# Shaping a nanobody against a GP-PDE domain

The target is a bacterial GP-PDE domain-containing protein.

Target sequence: MTRCTLFAHRGSKTLAPENTLSAFQAALDHGINWIETDVDILGDGTPIIMHDTALDRTTNHPGSYYDLTAEDLDDIDAGSWFSTDFAGEKVPTFAELIRFMNEHELNANIEIKSNEQGKKQTLTLIDNVIAELEHLDPARKVIVSSFNHVLLSIFKQRAPKLPVGCLYETVALYDDWKSMLELVGADYIHPEDSYLTKQRVDAFHAAGFGINAWTVDDPGRANQLANWGVDGVISNCPERLKGIAGAVSEK

Starting nanobody, numbered sequentially rather than by an antibody scheme: EVQLVESGGGLVQPGGSLRLSCAASGFTFSRYDMGWFRQAPGQEREFVALISRGGRLTDYEDSAKGRFTISRDNAKNTVYLQMNSLKPEDTGVYFCAAEFLNFGRGADADYWGQGTQVTVSS

Predicted complex (target, then binder):
Amino acid sequence: MTRCTLFAHRGSKTLAPENTLSAFQAALDHGINWIETDVDILGDGTPIIMHDTALDRTTNHPGSYYDLTAEDLDDIDAGSWFSTDFAGEKVPTFAELIRFMNEHELNANIEIKSNEQGKKQTLTLIDNVIAELEHLDPARKVIVSSFNHVLLSIFKQRAPKLPVGCLYETVALYDDWKSMLELVGADYIHPEDSYLTKQRVDAFHAAGFGINAWTVDDPGRANQLANWGVDGVISNCPERLKGIAGAVSEK
Amino acid sequence: EVQLVESGGGLVQPGGSLRLSCAASGFTFSRYDMGWFRQAPGQEREFVALISRGGRLTDYEDSAKGRFTISRDNAKNTVYLQMNSLKPEDTGVYFCAAEFLNFGRGADADYWGQGTQVTVSS
């Protein structure tokens, strides 16, 4: 039986502002119980849900958040950029996401951003994410992913019971992928969809890895990937993909 | 039709060993994480052990660490639980479970077997 998990990329981001509780709720409202989301860290050590290294694109606040504290988030609007219906939406903390996941039985592919502040803050980000994950209900499911495979290797050493997935852009997916995944201790490879072939998918599976492809919005392509045996697709509009072969949503 | 069929249970004295097997059919076994859960009379079903689809990740409940070993053979569509140094508190019905994407440690897997009885008593 074909199975393919649908992940809401930063939540259902065509329906609500990306990486907000509203976007995660929108996914749940459409029967999608897996999200993909992004985690980085404030200057005070608080992990937050944010894709960019600056606040300009998705909030009313300019510039970096690296010098901000959790208290500063109270004055930041993360919704008005999307529409006035979401005015007053907040940048979630990671702790708030964990509570939301427990309350709503939501699962997550959590991308840890490659932090730009150096080794000390990168290690703090890893440790603080692990600490918050200790509050997750045992029935909740997570995959931890990153483009920074050194970061993931350290994460896996410190939290060996959590599955990890190596993110790859097509241009960075060299022939040494098996060696890299094995050195990291990864359970998954998360390749960019662009130019992904059935031959590549078969090779990843033969080596014993699960596959979650990103970002797939076309139903025909998503269905093709599912028929090739891709284990999940990360989509901006997963609610439009519920009809593909073996789609897995509510559980 | 998905089937998970456990075998290898029985009566054993404390300190003894048993090897449980779970034969899987009706799904692509190599794409599923596998686990063992147990249920004592009057208790909720509780996590015992899990193994990822590639065999790279294993996890055990605290009392099983060092005594139990989970393994899998994807060519035979079978998962195993080697149980050594068995104790009376290990008594219960042992269920095989299959989970498509990854491990939740709660008892809400995609597929369940019927269970095999393990009894540890002198």

All structures and changes in binding described here are computer predictions, not laboratory measurements.

## CDR3 and target R3

Trial 1: What does G104Y+D110Q+Y111E do in the binder's CDR3 loop?

Result: The modelled interaction gets much weaker than in the starting design, our first baseline. There, binder D110 forms a salt bridge with target R3, while G104 and Y111 only graze the target. Glutamine cannot keep that charge pairing, but the variant has no reliable placement, and any of the three changes could be responsible.

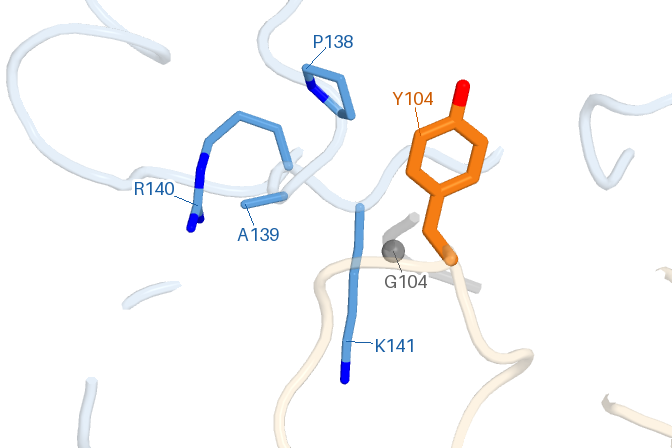
G104Y beside target P138, A139, R140 and K141, with the old residue in gray, the new one in orange and the target's residues in blue. These views use one predicted model apiece and draw its polar contacts as dashes; a bond that most other predictions lack is treated as absent in the text.

Trial 2: How does F100D, also in CDR3, fare?

Result: It is predicted to bind far worse. Binder F100 lies against target R3 and D231, and with aspartate no convincing complex emerges. Losing the broad ring is a likely cause, perhaps aggravated by putting a negative charge near target D231.

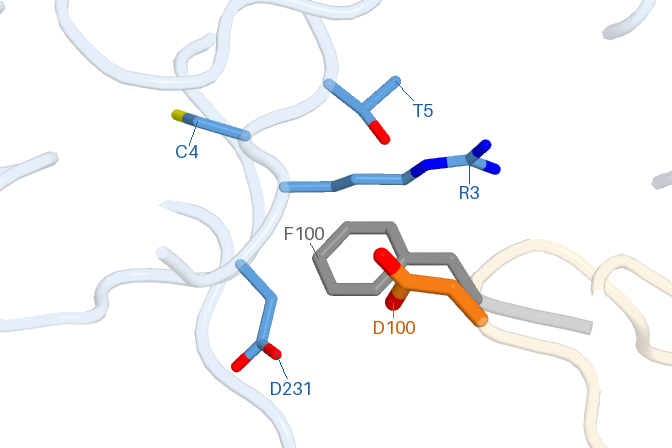
F100D with target R3, C4, T5 and D231.

## The binder's loops around target D231, K141 and K161

Trial 3: What about R53N+R56F+Y111W, spanning CDR2 and CDR3?

Result: Predicted binding drops sharply. In the baseline, binder R53 touches target G210 and pairs with D231. Binder R56 forms a salt bridge with target E182, hydrogen-bonds to the A207 backbone and leans on F209. Both positive charges go, and the peripheral binder Y111 grows larger. With the variant's position uncertain, the effects cannot be separated.

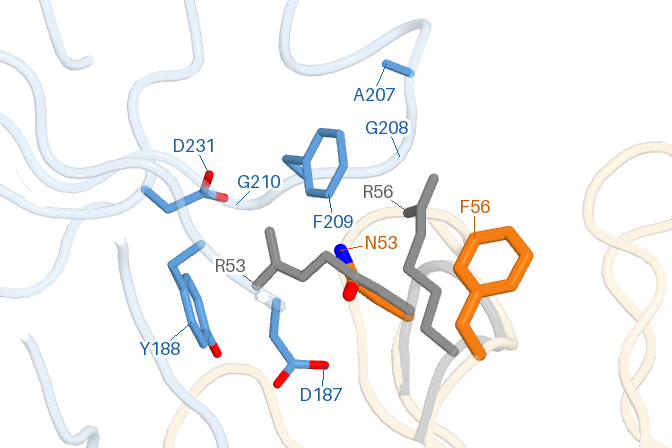
R56F and R53N, laid onto the baseline pose near target D187, A207, F209, G210 and D231.

Trial 4: What happens with D108F in CDR3?

Result: The modelled interaction becomes far weaker, with no dependable binding arrangement. Binder D108 only brushes target A139, R140 and K141, so its contacts do not explain a loss this large. A bulky, oily ring may fit poorly beside that charged stretch.

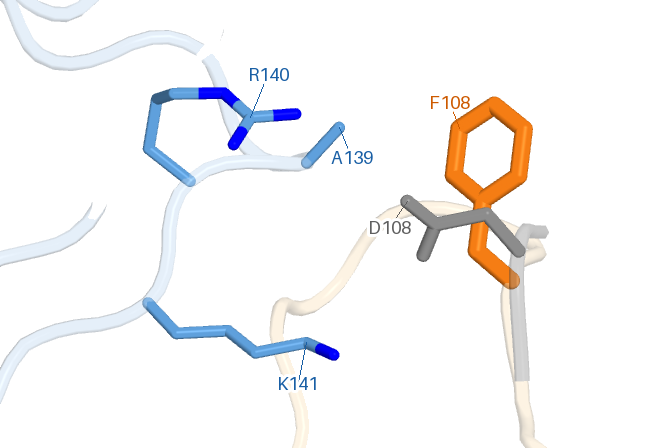
D108F beside target A139, R140 and K141.

Trial 5: How does the design respond to R31Y+F100P+N102S, in CDR1 and CDR3?

Result: The variant is expected to bind much worse and cannot be placed with confidence. Binder R31 normally pairs with target D231 and hydrogen-bonds to the backbones of target R3 and G229, while binder N102 bonds to the backbone of target V142. Both are replaced along with the binder's F100 ring, so no single change can be blamed.

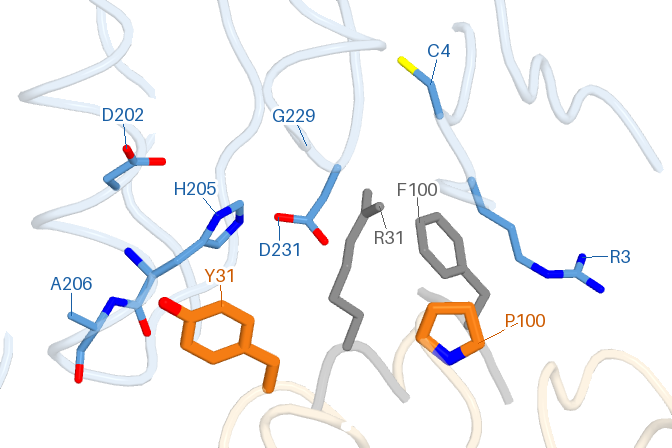
R31Y and F100P near target R3, H205, G229 and D231.

Trial 6: What comes of L57K+D59K+D108G, in CDR2 and CDR3?

Result: A far weaker modelled interaction, without a trustworthy pose. Binder L57 and D59 both rest against target K161, with D59 also forming a salt bridge. Two new lysines could repel that target lysine, although the glycine at binder position 108 may also contribute.

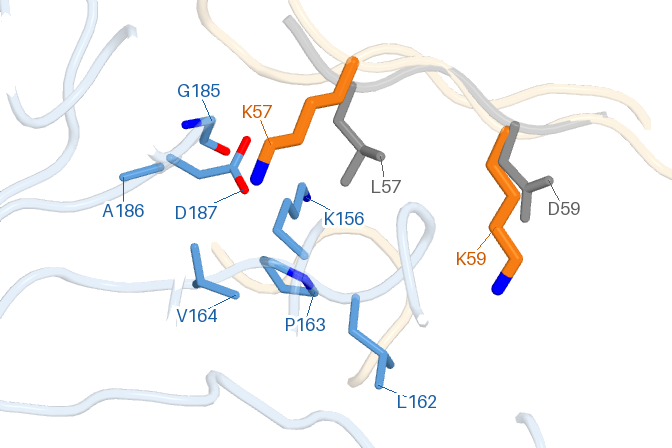
L57K and D59K, overlaid on the baseline pose with target K156, L162, P163 and D187.

## CDR3 along the target's strands and loops

Trial 7: What does F100L do in CDR3?

Result: It is predicted to bind far worse, and its position on the target is unresolved. Leucine is hydrophobic and uncharged, yet fares as badly in broad terms as aspartate. This suggests that the surface formed by target R3 and D231 needs phenylalanine's size or flat face.

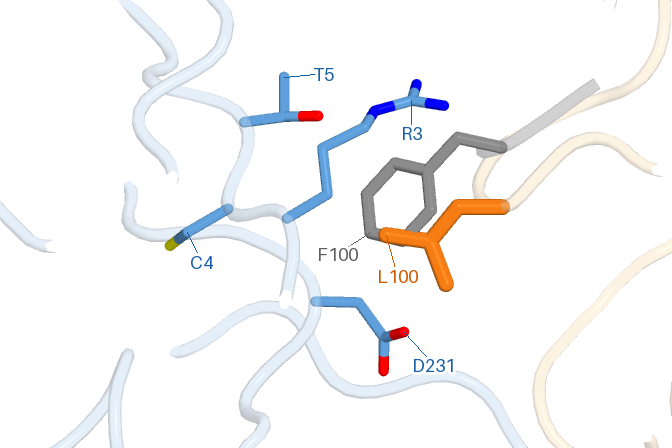
F100L next to target R3, C4, T5 and D231.

Trial 8: How does G106D in CDR3 fare?

Result: The modelled interaction gets weaker, so the starting design remains the baseline. Binder G106 shares a backbone-to-backbone hydrogen bond with target P138. Aspartate loses it and touches target A139 instead, while binder L101 loses contact with target F7. Glycine's flexibility may allow a loop shape that aspartate disturbs.

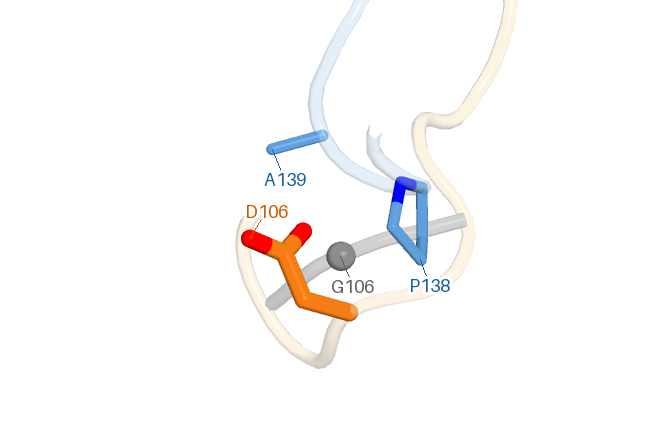
G106D with target P138 and A139.

Trial 9: What happens with L101M in CDR3?

Result: The design is predicted to bind better and becomes the baseline. Binder L101 sits in a largely hydrophobic patch on the target's strands, formed by T5, F7, W34, I143 and Y188. Methionine keeps those neighbours and also reaches target D231, though its backbone hydrogen bond to target Y188 is lost. Its longer, unbranched chain probably follows the surface more closely. Elsewhere, binder L57 gains contact with target P163 and D187.

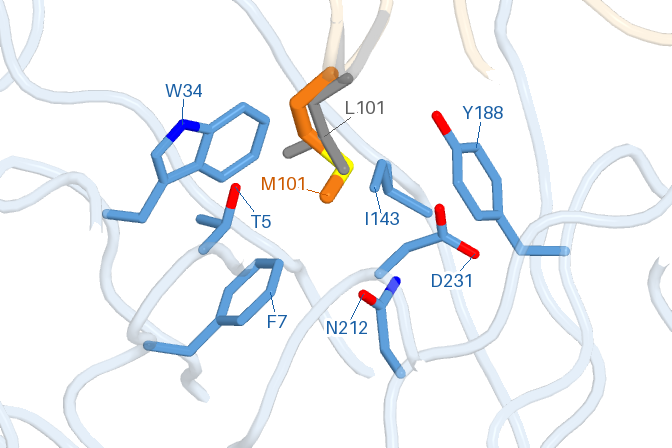
L101M among target T5, F7, W34, I143, Y188 and D231.

Trial 10: What about N102V, next along the loop?

Result: The modelled interaction gets stronger, and N102V joins L101M in the baseline. Binder N102 touches target K141 and P163 and makes hydrogen bonds with target V142 and Y188. Valine gives up those bonds but adds close contact with target W34, I143 and Y188, suggesting that this patch favors a nonpolar side chain. Binder M101 regains the backbone bond to target Y188, while binder E99 loses its packing against target K141.

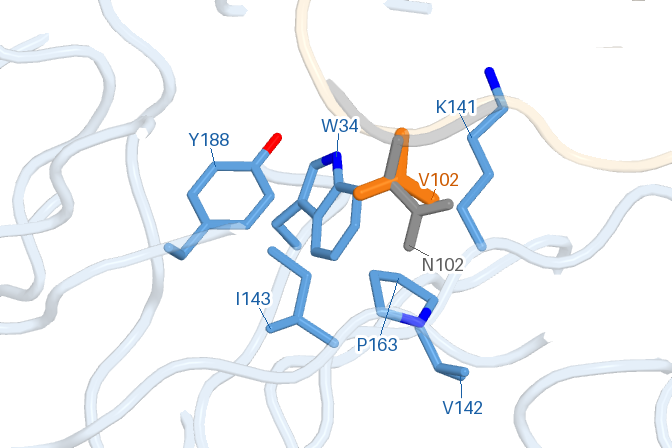
N102V among target W34, K141, V142, I143, P163 and Y188.

Trial 11: How does F100V fare in this CDR3?

Result: Predicted binding is much worse, and no credible pose remains. Valine is short and branched, and presumably cannot cover target R3 and D231 as the ring does. Aspartate, leucine and valine each give a large loss alone, which points to a need for phenylalanine's shape.

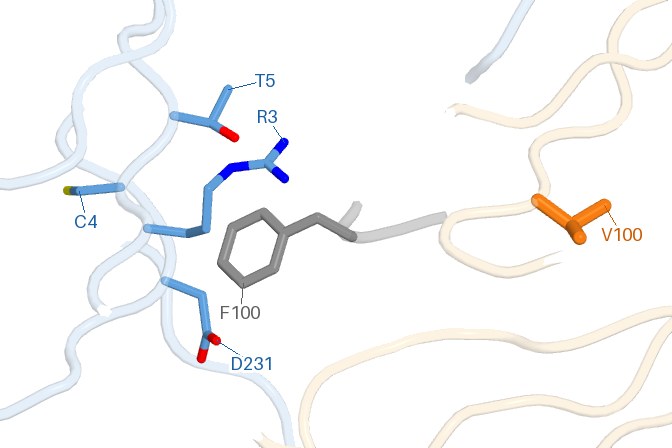
F100V, superimposed on the baseline pose beside target R3, C4, T5 and D231.

## CDR2 and the later stretch of CDR3

Trial 12: What does L57I+G106K+D110P do across these loops?

Result: The modelled interaction weakens greatly. Binder I57 keeps contact with target K161 and P163 but loses L162 and D187. Binder K106 settles against target A139, which the glycine only skims in this baseline. Proline removes binder D110's salt bridge to target R3, which also swaps a hydrogen bond with binder Y32 for one with Y111. Even binder R56 loses its links to target E182 and A207, suggesting a wider shift that cannot be assigned to one change.

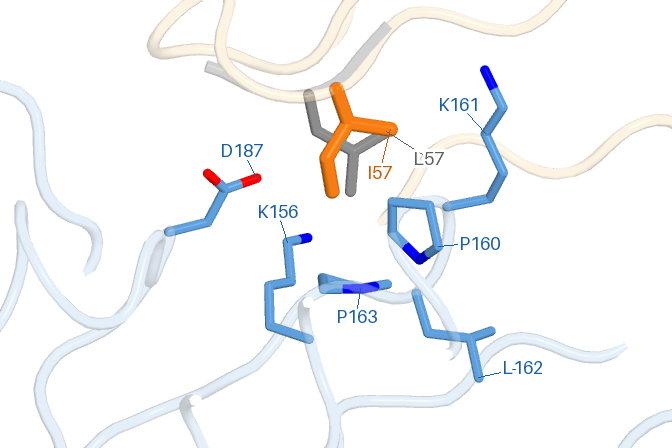
L57I near target K161, L162, P163 and D187.

Trial 13: What comes of S52D+G54A+D110S?

Result: The variant is expected to bind far worse, with no clear placement. In the baseline, binder S52 hydrogen-bonds to target D187, and binder G54 lies at the fringe by target G208. Aspartate could repel target D187, while serine at binder position 110 forfeits the salt bridge to target R3. Either is a plausible cause, but neither is isolated.

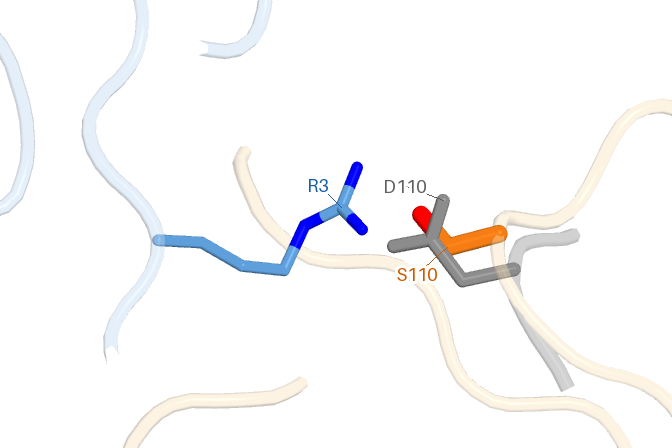
D110S beside target R3.

Trial 14: How does the design respond to D59T in CDR2?

Result: It is predicted to bind worse. Both side chains touch target K161, and the starting design's salt bridge there is already absent from this baseline, so the local contacts explain little. The losses appear elsewhere: binder L57 leaves target L162, binder V102 leaves target W34, and binder R105 loses a hydrogen bond to the target's K161 backbone.

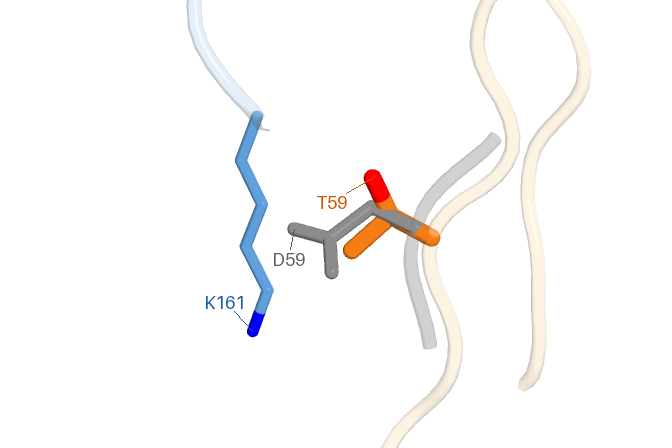
D59T beside target K161.

Trial 15: What happens with R56F+G104T+D108N?

Result: The modelled interaction gets stronger, and all three changes are kept. Binder F56 gives up arginine's links to target E182 and A207 and rests against G208 and F209. Binder T104 hydrogen-bonds to the target's P138 backbone and touches A139 and K141, while binder N108 bonds to the target's A139 backbone. Both positions were previously marginal, and small polar groups seem well suited to this loop. Some contacts lapse, including binder V102's with target Y188 and binder R105's with target P138 and K161. No change earns the credit alone, and R56F also appears in the much weaker prediction of trial 3.

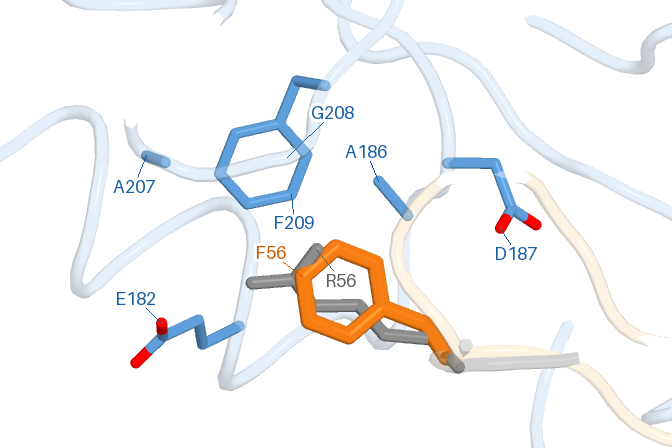
R56F near target E182, A207, G208 and F209.

## The whole interface

The best design carries R56F+L101M+N102V+G104T+D108N and is predicted to bind far better than the start, with a confidently modelled interface.

Final sequence: EVQLVESGGGLVQPGGSLRLSCAASGFTFSRYDMGWFRQAPGQEREFVALISRGGFLTDYEDSAKGRFTISRDNAKNTVYLQMNSLKPEDTGVYFCAAEFMVFTRGANADYWGQGTQVTVSS

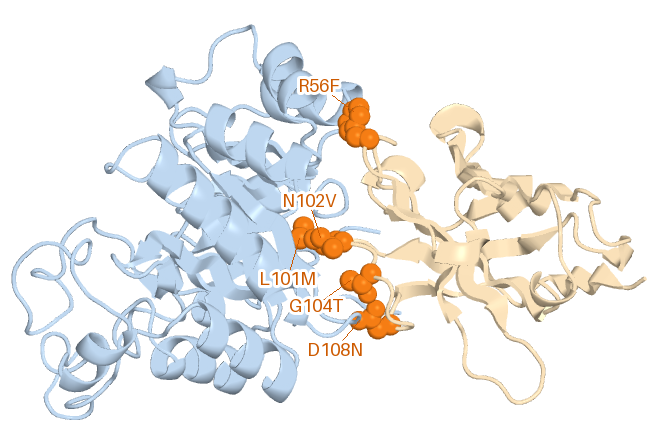
The final complex, with the target in pale blue, the binder in pale orange and side chains that differ from the start as orange spheres.

The predictions favor a hydrophobic run in CDR3: phenylalanine at 100 against target R3 and D231, flexible methionine at 101 on the strand patch, and compact valine at 102 beside target W34 and I143.

Charge pairs surround that core. Binder R31 and R53 meet target D231, binder E99 meets target K141, and binder D110 meets target R3, though none is tested alone. Along the target's P138 and A139, the predictions favor glycine at binder position 106 and small hydrogen-bonding residues at 104 and 108, the latter two supported only together with binder F56.

The changes to avoid, by these predictions, are smaller side chains at binder position 100, a bulky ring at 108, aspartate at 106 and threonine at 59. With less certainty, they also argue against removing the salt bridges to target R3 and D231, or placing like charges beside target K161 and D187.